# Substitutions in a helical minibinder against ClpS

How can two helices cover a surface where exposed methionine and leucine lie among acidic and basic side chains? This site on ClpS, the adapter protein of the bacterial ATP-dependent Clp protease, asks a binder to shield nonpolar groups while leaving nearby charges paired or solvated.

Target sequence: MAKGDDERRPGRDDGTGTAVIARTKPQTKRPNLYRVLLLNDDYTPMEFVVHVLERFFNKQREDATRIMLHVHQNGVGECGIFTYEVAETKVTQVMDFARKHQHPLQCVMEKK

Starting binder, 72 residues: MTREERIAFAERRARVYRRFVAGLRVLAGEWRADDTDPEQTRRLIREVRNAIEKFKRKERAAWRRARELKAQ

Predicted starting complex, target first:
Amino acid sequence: MAKGDDERRPGRDDGTGTAVIARTKPQTKRPNLYRVLLLNDDYTPMEFVVHVLERFFNKQREDATRIMLHVHQNGVGECGIFTYEVAETKVTQVMDFARKHQHPLQCVMEKK
Amino acid sequence: MTREERIAFAERRARVYRRFVAGLRVLAGEWRADDTDPEQTRRLIREVRNAIEKFKRKERAAWRRARELKAQ
Repeated sequence: MAKGDDERRPGRDDGTGTAVIARTKPQTKRPNLYRVLLLNDDYTPMEFVVHVLERFFNKQREDATRIMLHVHQNGVGECGIFTYEVAETKVTQVMDFARKHQHPLQCVMEKK
Repeated sequence: MTREERIAFAERRARVYRRFVAGLRVLAGEWRADDTDPEQTRRLIREVRNAIEKFKRKERAAWRRARELKAQ
């Protein structure tokens, strides 16, 4: 097989000024993903759980309501899947918000 | 667990389910008052009514369990 010698960019970027790096893809690392979960409890008002889902997880009212019902019926429900730092931020925000309003709601994360 | 502890647990579960039903009724009332999308509101109310009936059945079962334990 004859190799096609493309002499336009024969290696070093001497005087061309354009780095080929725009088309060189580094080997990507797949980020680990984490589920953020709400746990059922006997005391947190259902409307508070709906509000948490709308405010911190951008759920529309219909979806937030279904997740809230799922949590109460099954003991736990998934709010979303995020990278580690985003999931940690979501958990912290929810926990701080719940405690500010004096609710025992628990939010946790687990590796997917 | 003792019989008295089992009775107390069943009664506590019944009160929790009653509280869940009350919370669902509050939510439904709020959605009716803030009804910007009537078709969505009707769908949500229907789902909440189904959940209310489920929790009402659980409440009744828990009271029945407590009565059965007391009769032993």

Nothing here has been measured: all structures and effects on binding are computed predictions. Each variant is compared with the current lead, initially the starting binder, and substitutions carry forward only where stated.

## F20W

Binder F20, in helix 1, rests against target M46 and H72. Tryptophan here is predicted to diminish binding sharply. The model cannot place this variant reliably, so no contacts explain why.

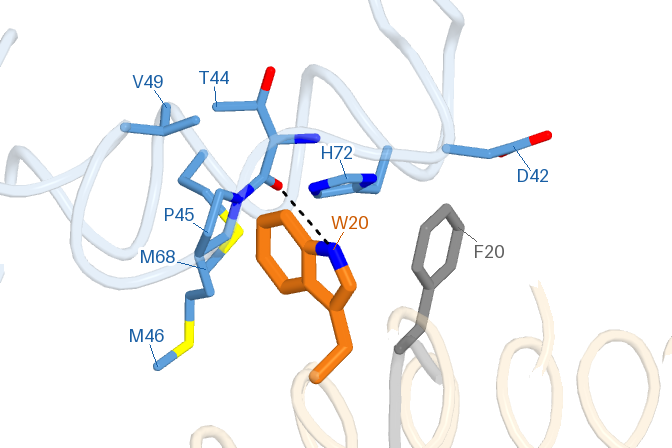
F20W with target D42, T44, P45, M46, V49, M68 and H72; the old side chain is gray, the new orange and target residues blue. Dashes in these pictures mark polar contacts in a single prediction; the text follows the consensus of the predictions, so the two can differ.

## A51E

In helix 2, binder A51 touches target L69. With glutamate, the modelled interface deteriorates greatly, and no dependable pose emerges. A larger, charged group may be hard to accommodate against leucine.

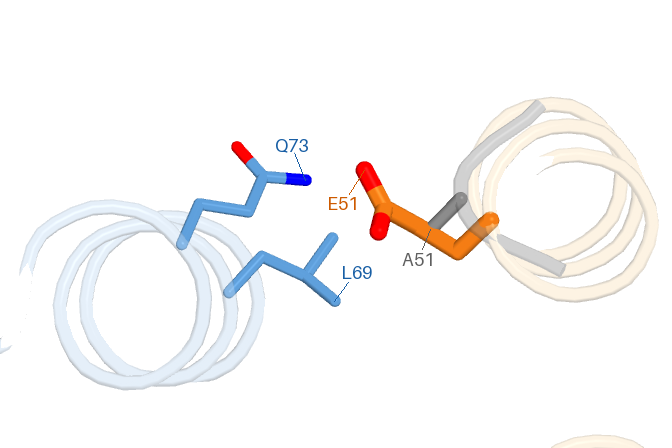
A51E overlaid on the earlier pose, with target L69 and Q73.

## L44K

Binder L44, in helix 2, lies against target R61, E62 and T65. The lysine variant is far less likely to bind, by the model. Its placement is uncertain, but this spot may need nonpolar packing despite its charged surroundings.

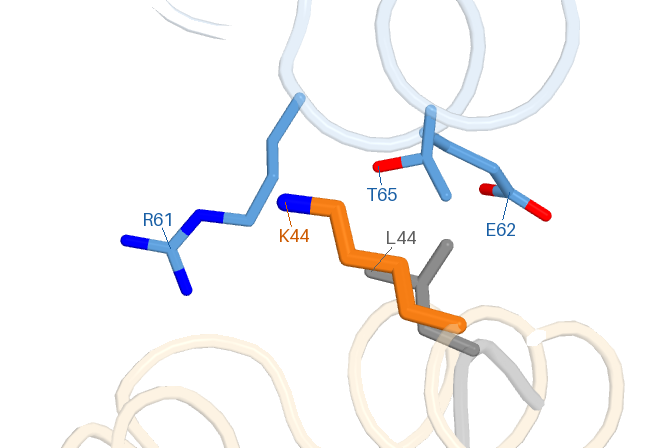
L44K overlaid on the earlier pose, with target R61, E62 and T65.

## V16R

From helix 1, binder V16 contacts D42 in a target loop. Arginine is predicted to diminish binding severely. Although it could pair with aspartate, no convincing complex forms, perhaps because it is too long.

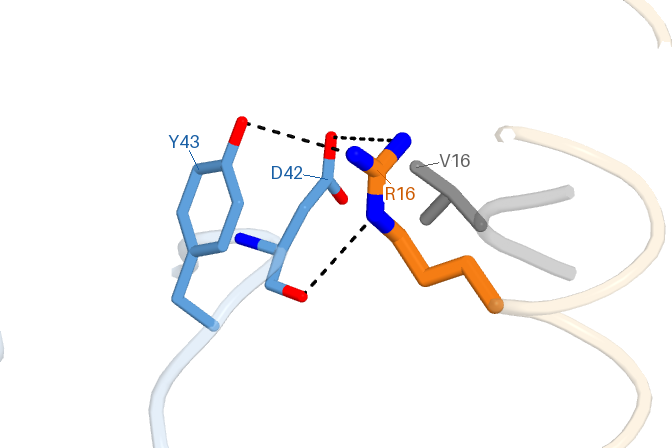
V16R beside target D42 and Y43.

## V16Y

Tyrosine now replaces the same valine beside target D42. The modelled interface deteriorates steeply, leaving the pose unresolved. Together with arginine, this suggests limited room near the loop.

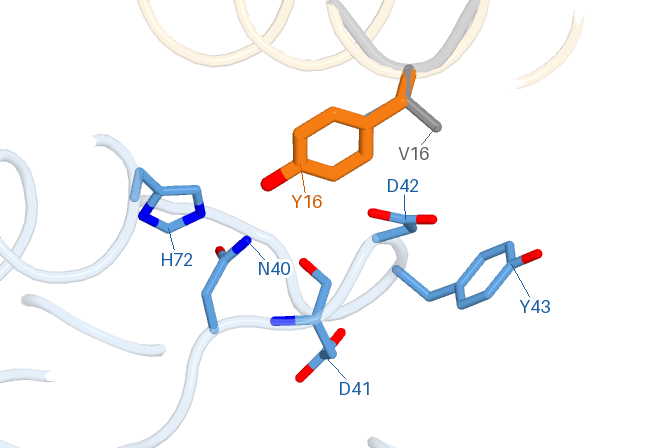
V16Y overlaid on the earlier pose, with target N40, D41, D42, Y43 and H72.

## F20Q

Glutamine replaces the binder ring that meets target M46 and H72. By the model, binding becomes less likely. No reliable arrangement emerges; a flexible amide probably substitutes poorly for an aromatic face.

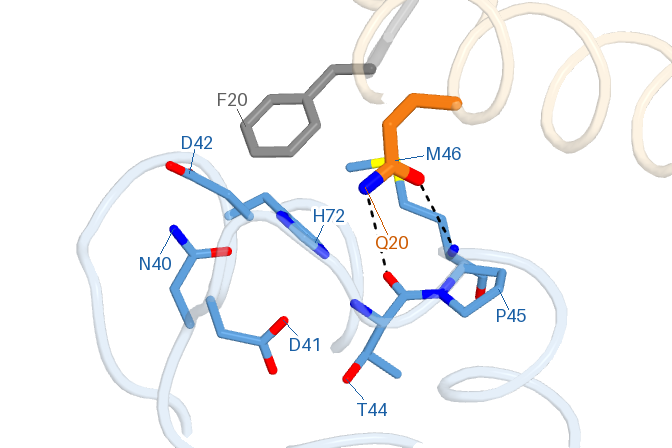
F20Q among target residues including N40, D42, M46 and H72.

## E30Q

Binder E30, in helix 1, only grazes target E47. With glutamine the modelled interface improves, and this variant becomes the current lead. Q30 has no lasting target contact, but binder L24 gains one with target L69. Removing a negative charge near a target glutamate may relieve repulsion.

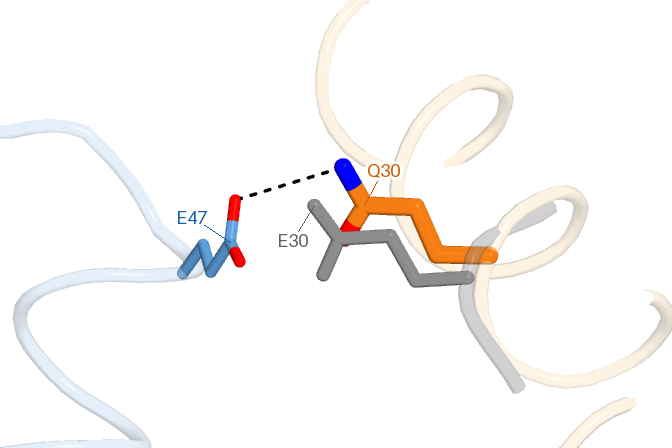
E30Q near target E47.

## F20W alongside E30Q

With Q30 present, tryptophan again replaces binder F20 against target M46 and H72. This time it is predicted to boost binding, and it is kept. W20 retains both contacts and reaches target N40, while binder R12 gains a hydrogen bond to target Y43.

The broader ring plausibly covers more surface. The contacts do not explain why it needs Q30, but the reversal shows that a substitution's effect can depend on its background.

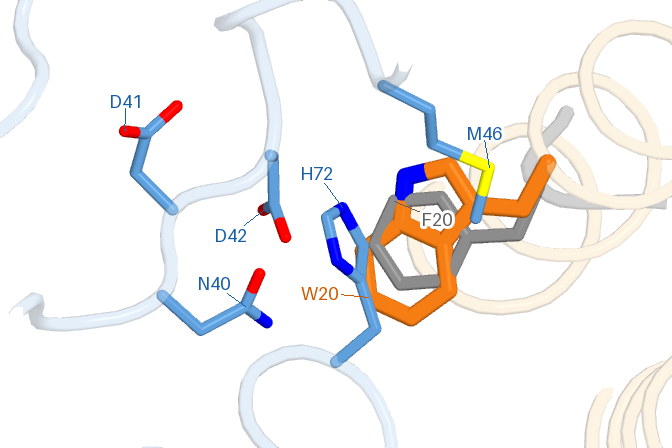
F20W with target N40, D41, D42, M46 and H72.

## R13K

Binder R13, in helix 1, forms a salt bridge with target D42. Lysine makes binding less likely, by the model. The bridge survives, though binder Q40 loses its hydrogen bond to target E62. Charge alone seems insufficient; arginine's reach and forked tip may matter.

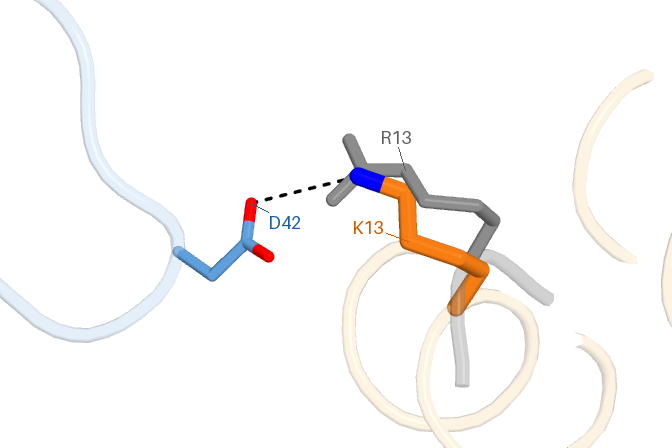
R13K beside target D42.

## R13H

Histidine takes the place of the same arginine opposite target D42. The modelled interface deteriorates markedly. H13 makes no sustained contact, and binder R12 loses its hydrogen bond to target Y43. Short and mostly neutral, histidine probably cannot anchor this loop.

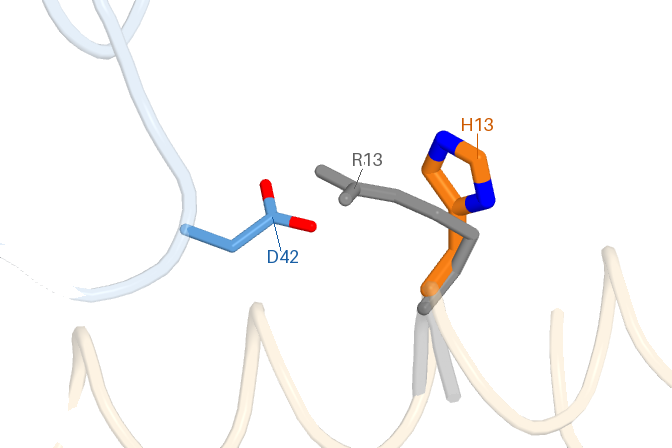
R13H beside target D42.

## L44I

In the current lead, binder L44 touches target E62 and T65. Its isomer isoleucine is predicted to boost binding greatly and is carried forward. I44 keeps both contacts and adds target R66. Binder W31 trades target T65 for E62, while binder L24 and L27 release target L69 and E47, respectively. Branching nearer the backbone may let the helices seat better.

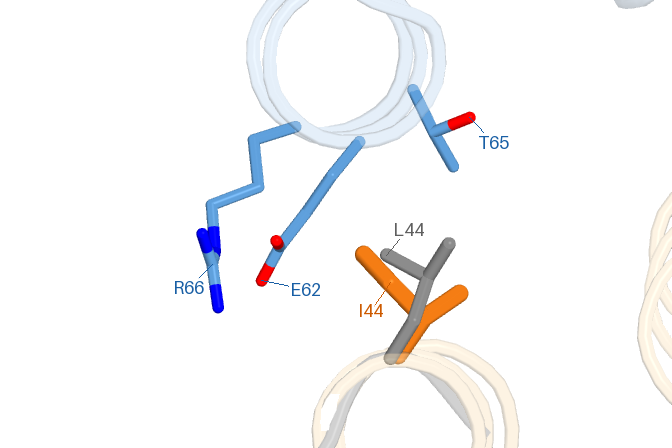
L44I with target E62, T65 and R66.

## I45L

Next along helix 2, binder I45 has no persistent target contact. Leucine leaves predicted binding essentially unchanged and is not adopted. It too stays clear of ClpS, which probably explains the tolerance.

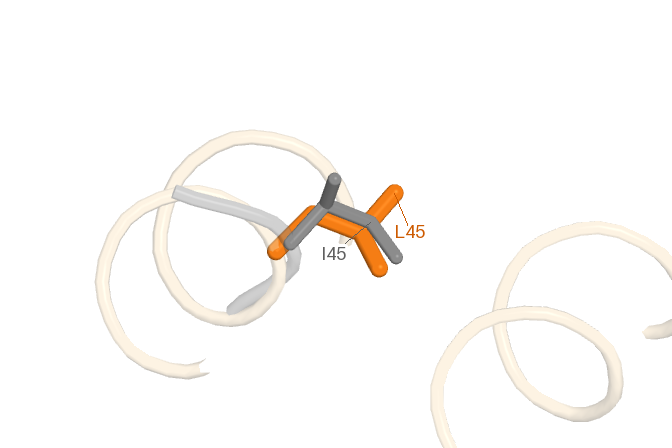
I45L, with no target residue close enough to draw.

## L24K

Binder L24, in helix 1, sits against target M46. With lysine, the modelled interface deteriorates. K24 touches target M46 and L69 and hydrogen-bonds to H72, while binder I44 loses target R66. Partly burying a charge may cost more than the added contacts repay.

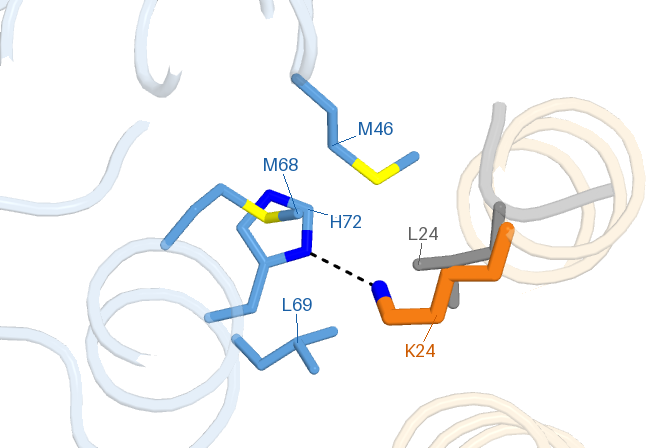
L24K with target M46, M68, L69 and H72.

## R13N

Asparagine replaces binder R13, the salt-bridge partner of target D42. The variant is much less likely to bind, by the model. N13 holds no contact, and the bond from binder R12 to target Y43 disappears. As with histidine, the likely deficit is length and positive charge.

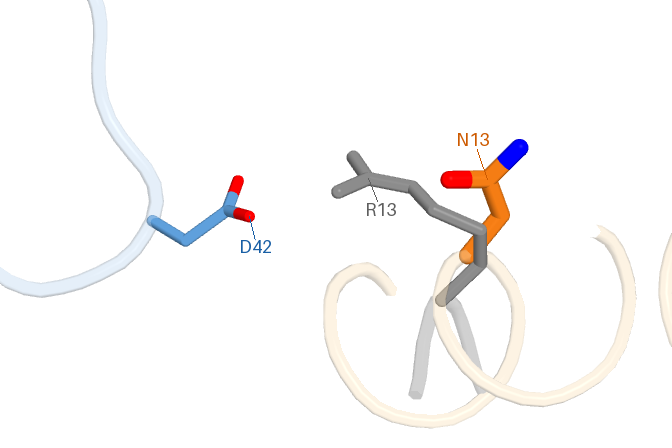
R13N beside target D42.

## L27G

Binder L27, in helix 1, only brushes target T65 and M68. Glycine is predicted to diminish binding strongly. G27 lacks stable contacts and binder I44 loses target R66, although binder K54 reaches target Q73. Glycine may destabilize the helix or remove support for neighbouring side chains.

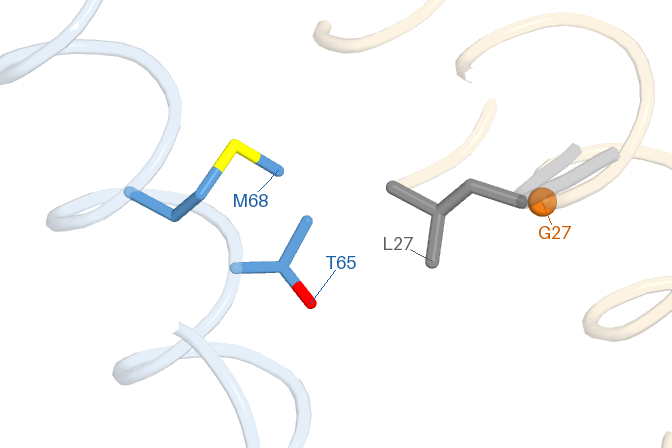
L27G near target T65 and M68.

## E47I

The binder's own E47, in helix 2, lies along target R66 and forms a salt bridge with it. Isoleucine makes the modelled interface deteriorate substantially. I47 touches target E62 and R66, and binder L24 and L27 gain packing. Gone, however, are the bridge, the hydrogen bonds from binder R12 and Q40, and binder W31's contact with target E62. Extra nonpolar contact apparently cannot compensate.

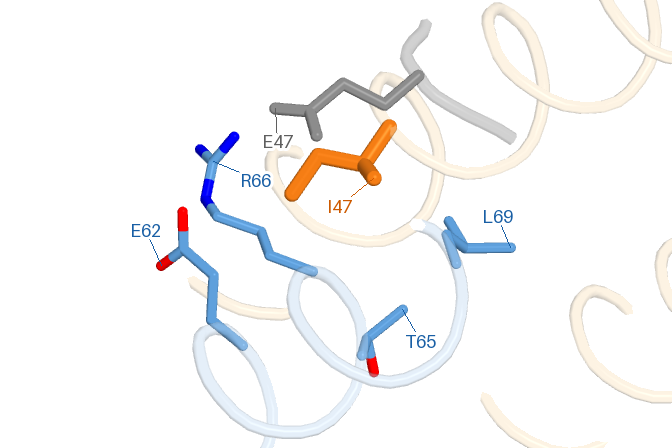
Binder E47I with target E62, T65, R66 and L69.

## R43W

Binder R43, in helix 2, pairs with target E62 but also sits near the like-charged target R66. By the model, tryptophan makes binding far less likely. W43 leans on R66, and binder E47 loses its packing there. The lost salt bridge probably outweighs any relief from repulsion.

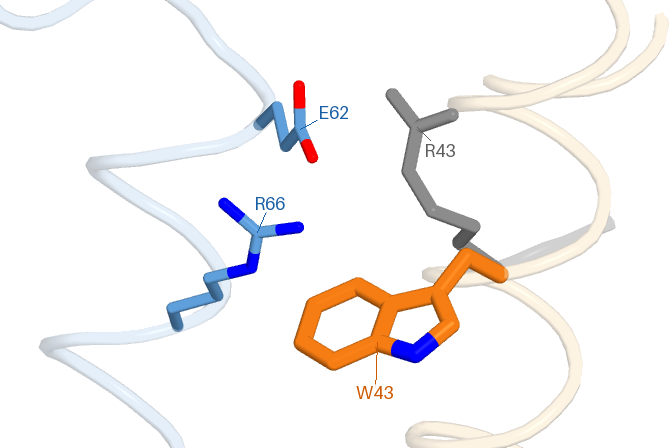
R43W with target E62 and R66.

## G23Q

Binder G23, in helix 1, scarcely reaches target M46. Glutamine is predicted to boost binding and joins the current lead. Q23 lies against M46 and hydrogen-bonds to its backbone, while binder I44 gives up target R66. Glutamine likely fills unused space and may also steady the helix.

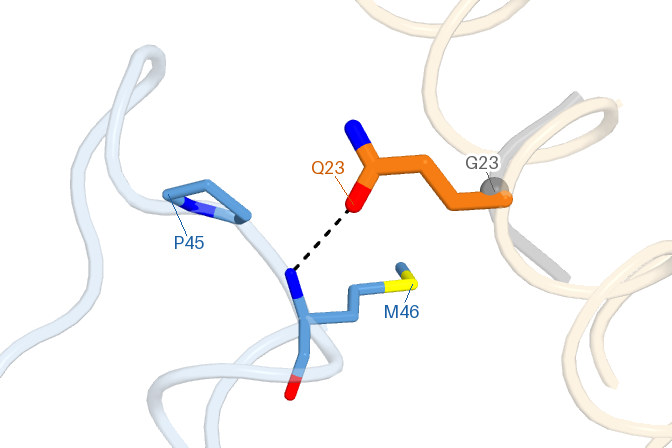
G23Q with target P45 and M46.

## R12N

Binder R12, in helix 1, rests on target D42, forms a salt bridge with it and hydrogen-bonds to target Y43. With asparagine, predicted binding stays about level, and the current lead stands. N12 merely skims D42, so the contacts do not explain this tolerance.

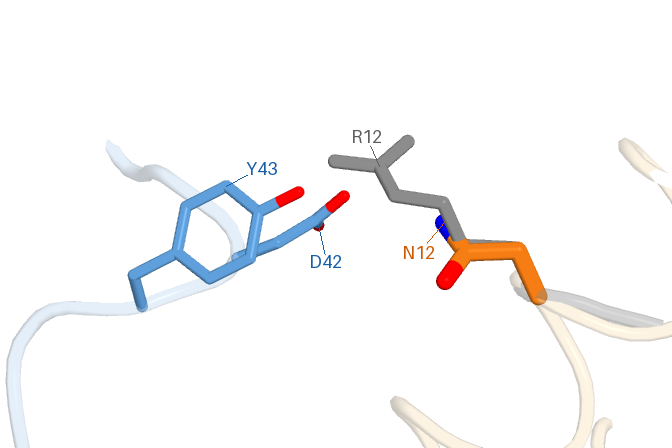
R12N with target D42 and Y43.

## The resulting binder

The best design combines E30Q, F20W, L44I and G23Q. Its interface is confidently modelled, and it is predicted to be far more likely to bind than the start.

Final sequence: MTREERIAFAERRARVYRRWVAQLRVLAGQWRADDTDPEQTRRIIREVRNAIEKFKRKERAAWRRARELKAQ

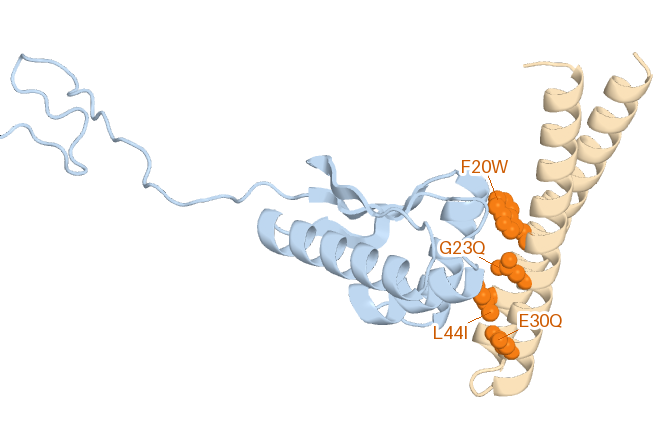
The final complex, with ClpS pale blue, the binder pale orange and side chains that differ from the start as orange spheres.

## What ClpS wants from a binder

Around target M46 and H72, the predictions favor an aromatic ring at binder position 20, preferably tryptophan when position 30 is neutral glutamine. Leucine at 24 adds nonpolar cover, and glutamine at 23 reaches the target backbone. At the target's D42 loop, they favor arginine at binder position 13 and compact valine at 16; binder R12 appears less important.

Along the target helix bearing E62, T65 and R66, the model prefers binder I44 flanked by complementary charges: binder R43 for target E62, and binder E47 for target R66.

The predictions argue against bulky side chains at binder position 16, lysine at 24 or 44, glutamate at 51 and glycine at 27. They also disfavor exchanging the salt bridges at binder positions 43 and 47 for nonpolar packing.